# Designing a minibinder against a Bacillaceae superoxide dismutase

The target was a superoxide dismutase from Bacillaceae.

Target sequence: MKHWLREQAFHGSGHYLHTIFWFNMTPDSQKRPSGEILNQIETDFGSWQSFKTLFTETAKSVEGDGWAVLLWSPRSGKLVVQSFEKHQLFQLADTIPLLVLDVWEHAYYLQHQNDRTAYINNWWNVVNWKNVNNRLKQAKTVKWDLY

Starting binder: MTAYEIRKILIKLLVLFKRKGGKKKKLKKAWEKLQDSIEKIEEKAYEENDGEIDEEKFEKELEKVEKKALKEMLKKLKKEQ

Predicted complex (target, then binder):
Amino acid sequence: MKHWLREQAFHGSGHYLHTIFWFNMTPDSQKRPSGEILNQIETDFGSWQSFKTLFTETAKSVEGDGWAVLLWSPRSGKLVVQSFEKHQLFQLADTIPLLVLDVWEHAYYLQHQNDRTAYINNWWNVVNWKNVNNRLKQAKTVKWDLY
Amino acid sequence: MTAYEIRKILIKLLVLFKRKGGKKKKLKKAWEKLQDSIEKIEEKAYEENDGEIDEEKFEKELEKVEKKALKEMLKKLKKEQ
């Protein structure tokens, strides 16, 4: 079990993030979050709109293949928005991904900034906020004993 | 077609089907099949390697599932036209 979690954080990030990515989307989506995830977003980012702008700008700024992610930090008790690049081995051990967006760099598709912007805008319309909210609730049950 | 092109088209189809209210039930069923297939390949990947994931094999299986989902959704769209 212990080495399994370590291997998942180091070598399994690709399968983990892709699985979350697909479960973060639904045909039954709402345009806006509600419930605990919205309350947490408002607390940590000021407003839904400020969060949406930050996440969108983060996704647009990724160079090469990568991810924009919304993470829960059990240690700080806060949400964090971050980018990951595939060649960067970010530590996911102390944070739990809630919402992930696969952004990639392919020369003939990603050289047009409008294409990435349209992709992100389409994706916002299909986010499964119930899934994200459930992930937050589960993430908050993680007890992080400092020692 | 690359995995990224497939994912982009799948998201566009999802948006399109969300807007077409009366076809939403068929889209939801196809999307759930995609998600179920992903769960199955993940479970299989954990079982095969005693819990150590072969990321290259997983990515290959994921691409197959994504391609199948694309074909299925395009077929449903064409039938509804």

All structures and binding outcomes described here were predicted computationally, and none was measured experimentally.

## 1. Y4F, I11T and L14V

On first assessment, Y4F, I11T and L14V were predicted to impair binding relative to the starting binder, which remained the template (the best design so far). All lay in helix 1. F4 lost the tyrosine's contacts with target W104 and H106, and T11 only grazed a surface where isoleucine had met target M25, Y119, N122 and W123. V14 left target T26 and P27, and the pose shifted.

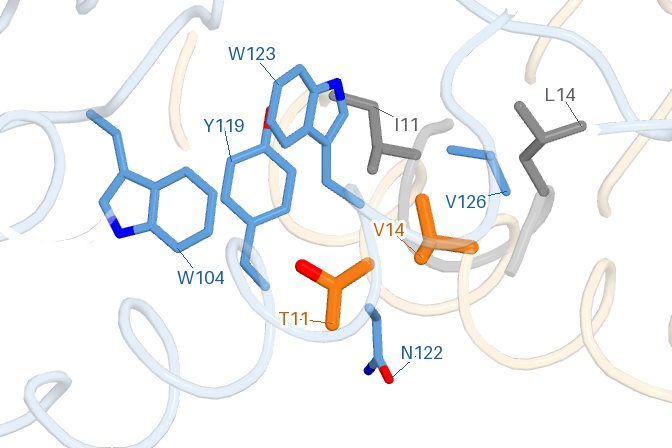
L14V and I11T near target W104, Y119, N122, W123 and V126, with the old binder laid onto the new pose (old side chains gray, new orange, target blue). Throughout, dashed lines are the polar contacts of just the one model drawn; only those that persist from model to model count as bonds in the text.

## 2. L14R, V15D and K18N

When L14R, V15D and K18N were introduced, predicted affinity fell sharply. The template's L14 had rested against target P27 and V126, V15 against target N122, and K18 had hydrogen-bonded to target S29 and N125. The variant could not be placed reliably, although charges replacing hydrophobic interface residues offered a plausible explanation.

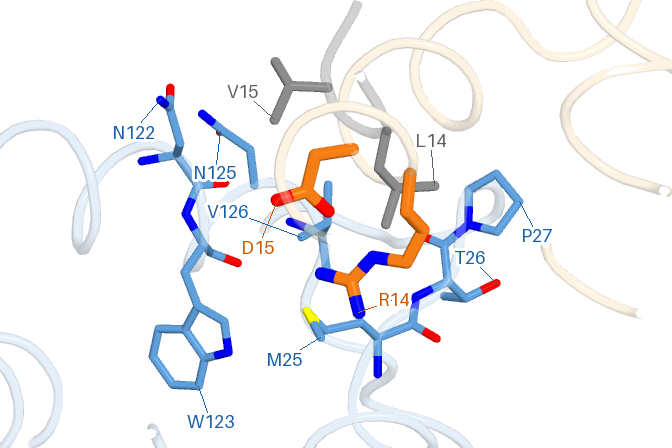
L14R and V15D near target P27, N122 and V126, with the variant laid onto the earlier pose.

## 3. R7K and E55A

The modelled binding of the R7K, E55A variant paralleled that of the template, which was retained. K7 kept the salt bridge to target D102 and contact with target W22, but lost the hydrogen bond to target H18. In helix 3, A55 gave up the glutamate's hydrogen bonds to target H15, suggesting that these were dispensable.

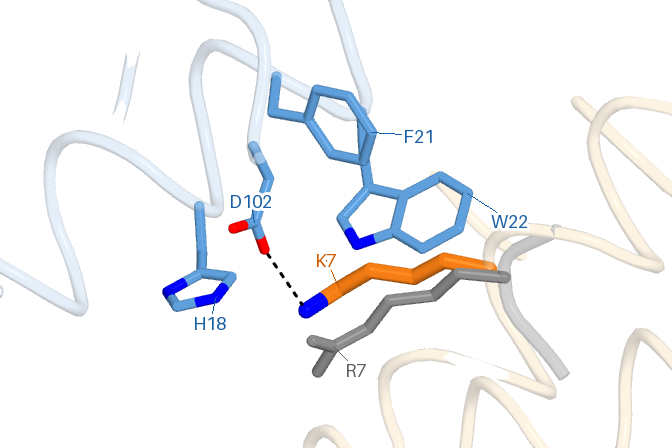
R7K with target H18, F21, W22 and D102.

## 4. K12L, L34F and L77Y

With K12L, L34F and L77Y, the binder was predicted to bind more tightly, and it became the template. In helix 2, F34 met target W22 as leucine had, perhaps offering the indole a broader, aromatic partner. Position 12 still only brushed target N122, and position 77 made no lasting contact. No swap could be credited individually.

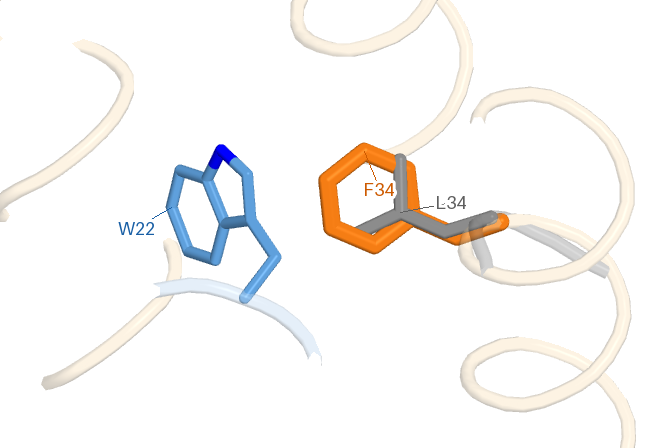
L34F with target W22.

## 5. Y4F and L14D

The swaps Y4F and L14D appeared to hurt binding in the prediction and were discarded. F4 again lost target W104. D14 touched target N122, abandoning the leucine's contacts with target M25, T26, P27 and V126, and the pose moved. That largely nonpolar patch probably suited a carboxylate poorly.

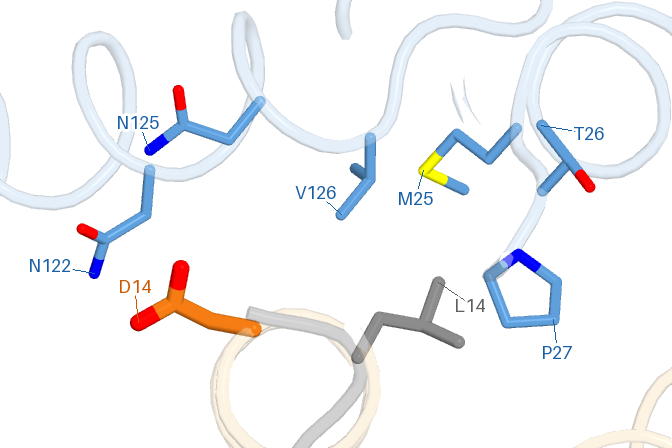
L14D with target M25, T26, P27, N122 and V126.

## 6. E5I, Q35F and E56Q

Introducing E5I, Q35F and E56Q lowered predicted affinity, leaving the template unchanged. Positions 5 and 56 had no persistent target contact before or after. In helix 2, Q35 had hydrogen-bonded to the backbone of target W22 and M25. F35 lay against these residues but could not form such bonds, which was the likeliest cost.

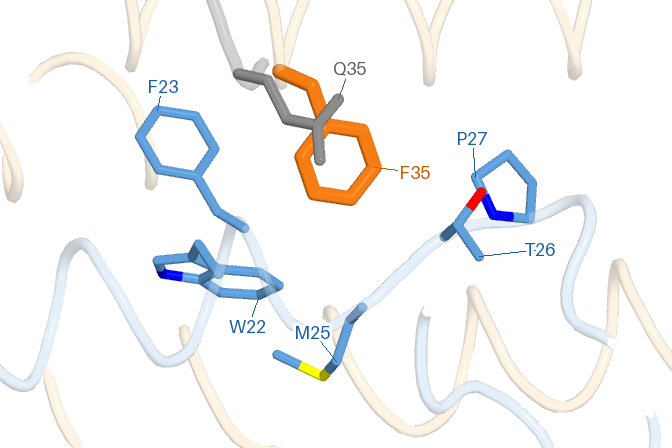
Q35F with target W22, F23, M25, T26 and P27.

## 7. I11A and K18V

The I11A, K18V variant outperformed the template in computed binding and replaced it. A11 sat against target F21 and W22, whereas isoleucine had faced target M25, Y119 and N122. V18 exchanged the lysine's hydrogen bonds for nonpolar contact with target P27 and V126. The pose shifted: binder Y4 gained a hydrogen bond to target D65, while binder R7 lost its salt bridge. Together, the smaller side chains may have let helix 1 seat more favorably.

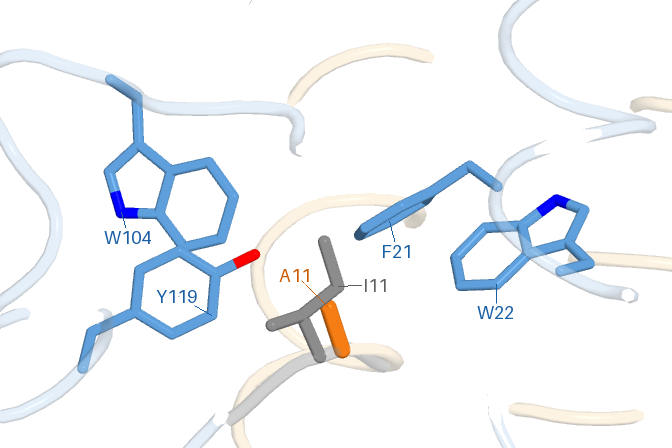
I11A near target F21, W22, W104 and Y119, with the old binder laid onto the new pose.

## 8. I38M and E52S

For I38M and E52S, the model indicated looser binding, and neither was kept. M38, in helix 2, touched target W22 and F23 just as isoleucine had, while loop residue 52 lost only a marginal contact with target F10. The contacts did not explain the decline.

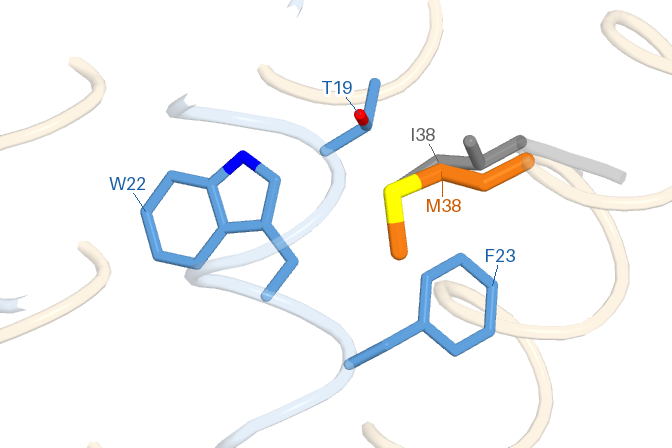
I38M with target T19, W22 and F23.

## 9. L13F and F58H

L13F and F58H seemed to weaken modelled binding and were set aside. F13 lost the leucine's contact with target L110. In helix 3, H58 stayed against target H15, added a hydrogen bond to it and reached target F10, while binder E55 lost H15. The new polar bond evidently did not compensate for the other changes.

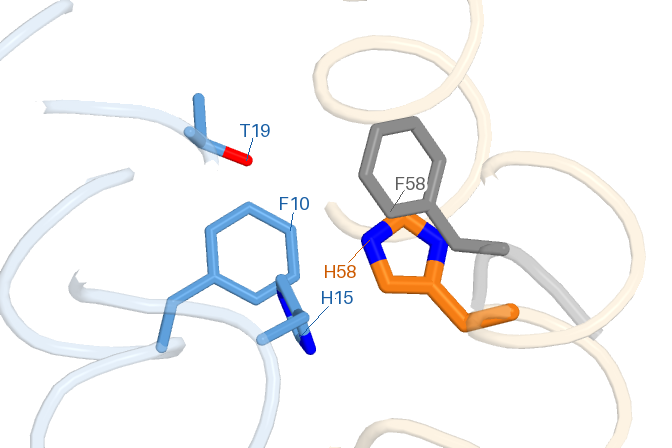
F58H with target F10, H15 and T19.

## 10. Y4D, R7W and V15I

When Y4D, R7W and V15I were placed in helix 1, expected affinity dropped, so the template stood. D4 formed a salt bridge with target K86 but surrendered the tyrosine's contacts with target D65 and W104, a possible source of the loss. W7 added target H15 to the arginine's partners, and I15 additionally reached target Y119 and V126.

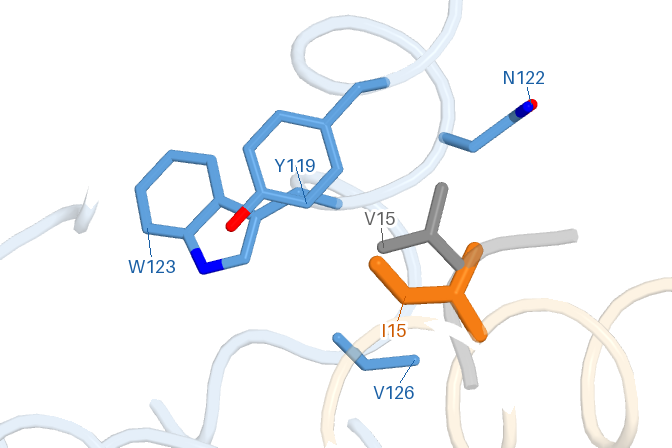
V15I with target Y119, N122, W123 and V126.

## 11. K8R and E61D

Predicted binding of the K8R, E61D variant matched the template, which was kept. R8 remained against target W104 and formed a salt bridge with target D65, but binder Y4 lost its hydrogen bond to that aspartate. One interaction may simply have replaced the other. Position 61 stayed clear of the target.

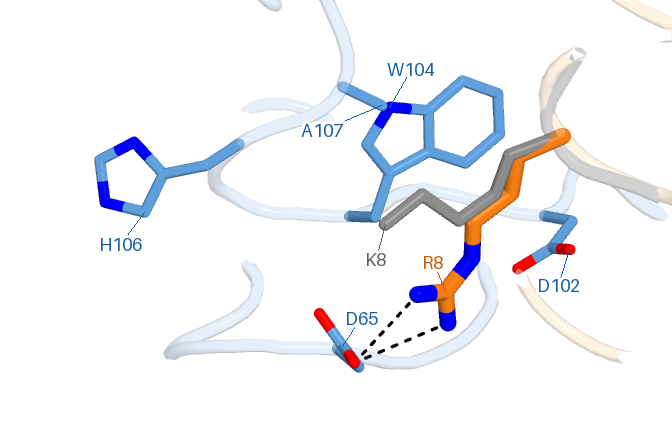
K8R with target D65, D102 and W104.

## 12. K8A and V15I

With K8A and V15I, the binder was predicted to bind about as tightly as the template, and neither swap was adopted. A8 still touched target W104, implying that the lysine's charge was not essential. I15 again extended beyond target N122 and W123 to Y119 and V126, without net benefit. Its tolerance here pointed to Y4D or R7W as the problem in design 10.

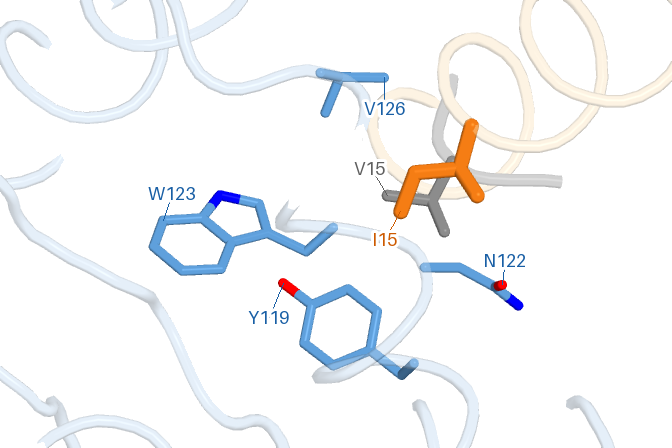
V15I with target Y119, N122, W123 and V126.

## 13. K8R and A11G

K8R and A11G were predicted to harm binding and were dropped. R8 now only skimmed target D102 and W104, and G11 lost target F21 and scarcely reached W22. Because K8R had been tolerated in design 11, glycine was the likelier cause: it removes the contacting methyl group and tends to destabilize helices.

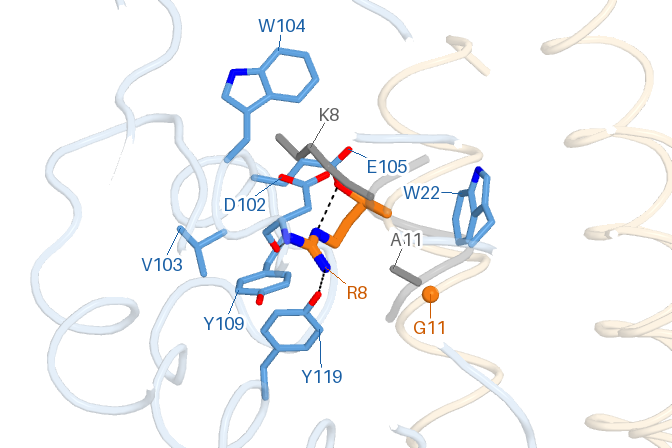
K8R and A11G with target W22, D102 and W104.

## 14. K8F, L10S and E55K

On adding K8F, L10S and E55K, computed affinity fell steeply, and the template was retained. F8 spread from target W104 to D102 and Y119, S10 offered target W22 a small polar group in place of leucine, and K55 left target H15. The pose shifted, separating binder A11 from W22. Poorer nonpolar coverage of this tryptophan may have contributed.

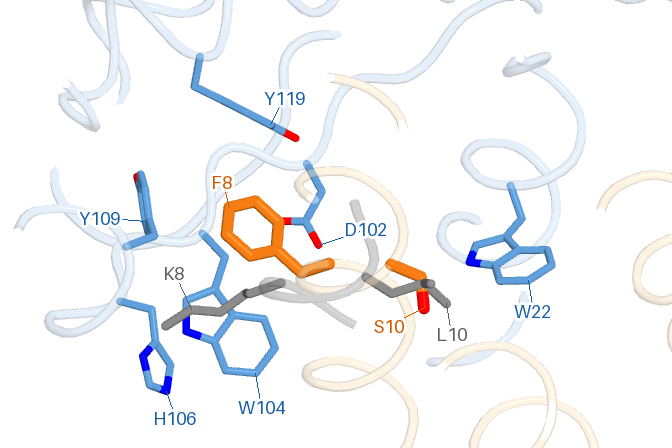
K8F and L10S with target W22, D102, W104 and Y119.

## 15. K20I and E66L

The K20I, E66L variant greatly underperformed the template in predicted binding and was discarded. I20 lost only a faint contact with target Q111. In helix 3, L66 still touched target W22 but lacked the glutamate's hydrogen bond to it, and the pose changed. That bond, presumably to the indole NH, may have helped orient the binder.

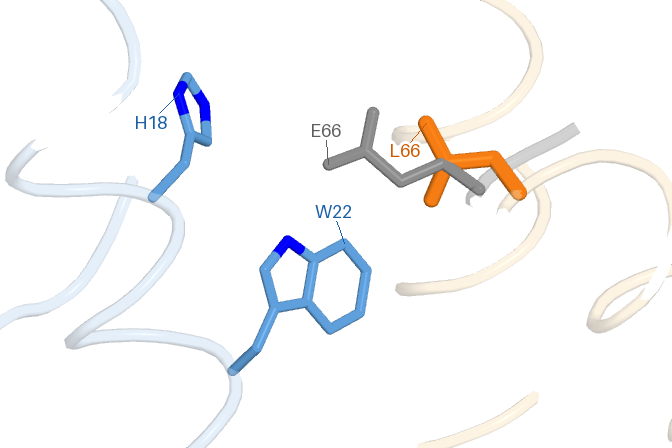
E66L with target H18 and W22.

## 16. E52V and E55T

For E52V and E55T, modelled binding was essentially unchanged, and the template stayed. V52 lost a glancing contact with target F10, while T55 preserved contact with target H15. Neither glutamate appeared necessary, which made I38M the more probable cause of the decline in design 8.

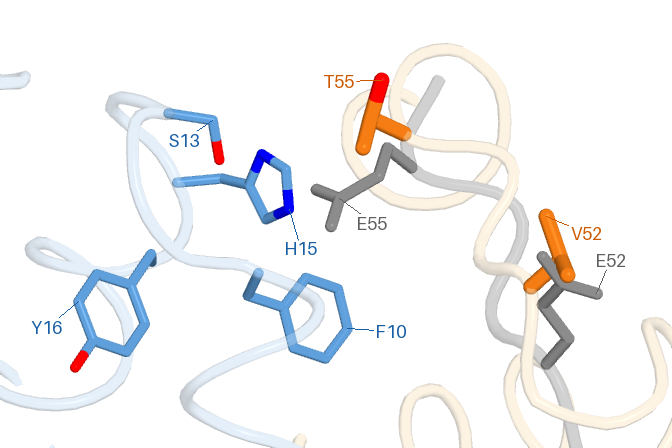
E55T and E52V with target F10, S13 and H15.

## 17. L27N, F34L and E39L

L27N, F34L and E39L, all in helix 2, were predicted to damage binding severely and were not kept. N27 nearly lost the leucine's contact with target P27, whereas L34 and L39 still met target W22 and F23, respectively. Binder A11 also lost target W22. Reduced hydrophobic contact around P27 and W22 was a reasonable, unproven explanation.

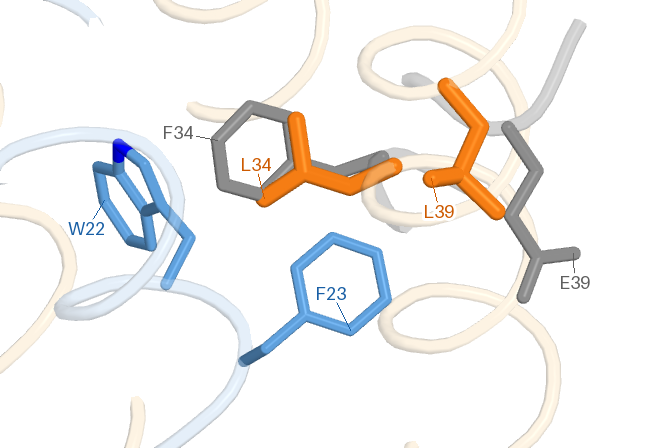
E39L and F34L with target W22 and F23.

## Final design and target preferences

Design 7 was the best overall. It carried I11A, K12L, K18V, L34F and L77Y, had a confidently modelled interface, and was predicted to bind far better than the starting binder.

Final binder: MTAYEIRKILALLLVLFVRKGGKKKKLKKAWEKFQDSIEKIEEKAYEENDGEIDEEKFEKELEKVEKKALKEMLKKYKKEQ

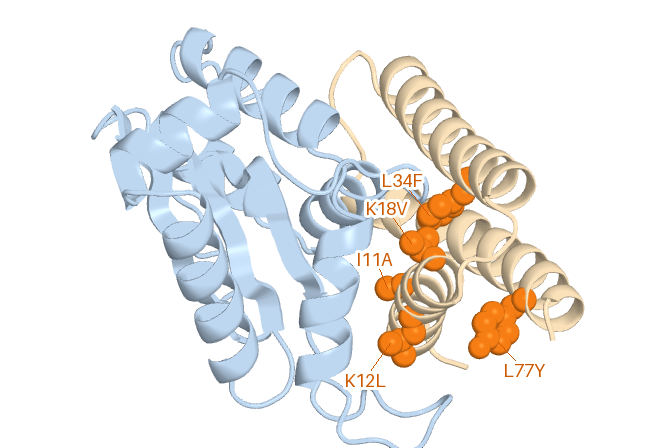
The final complex, with the target pale blue, the binder pale orange and side chains differing from the start as orange spheres.

Because swaps were always combined, preferences at single positions remained inferences. The predictions favored surrounding target W22 with nonpolar binder residues: L10, a small A11, aromatic W31 and F34, and branched I38. They also favored hydrophobic L14, V18 and L27 against the patch formed by target P27 and V126. The polar groups worth preserving appeared to be Q35, bonded to the target backbone, and E66, bonded to target W22, along with Y4 beside target D65 and W104.

Binder position 8 tolerated alanine or arginine, position 15 isoleucine, and position 55 alanine or threonine. The predictions argued against charges at position 14, glycine at 11, polar replacements at 10 or 27, and nonpolar replacements at 35 or 66. Added contacts alone did not reliably improve predicted binding.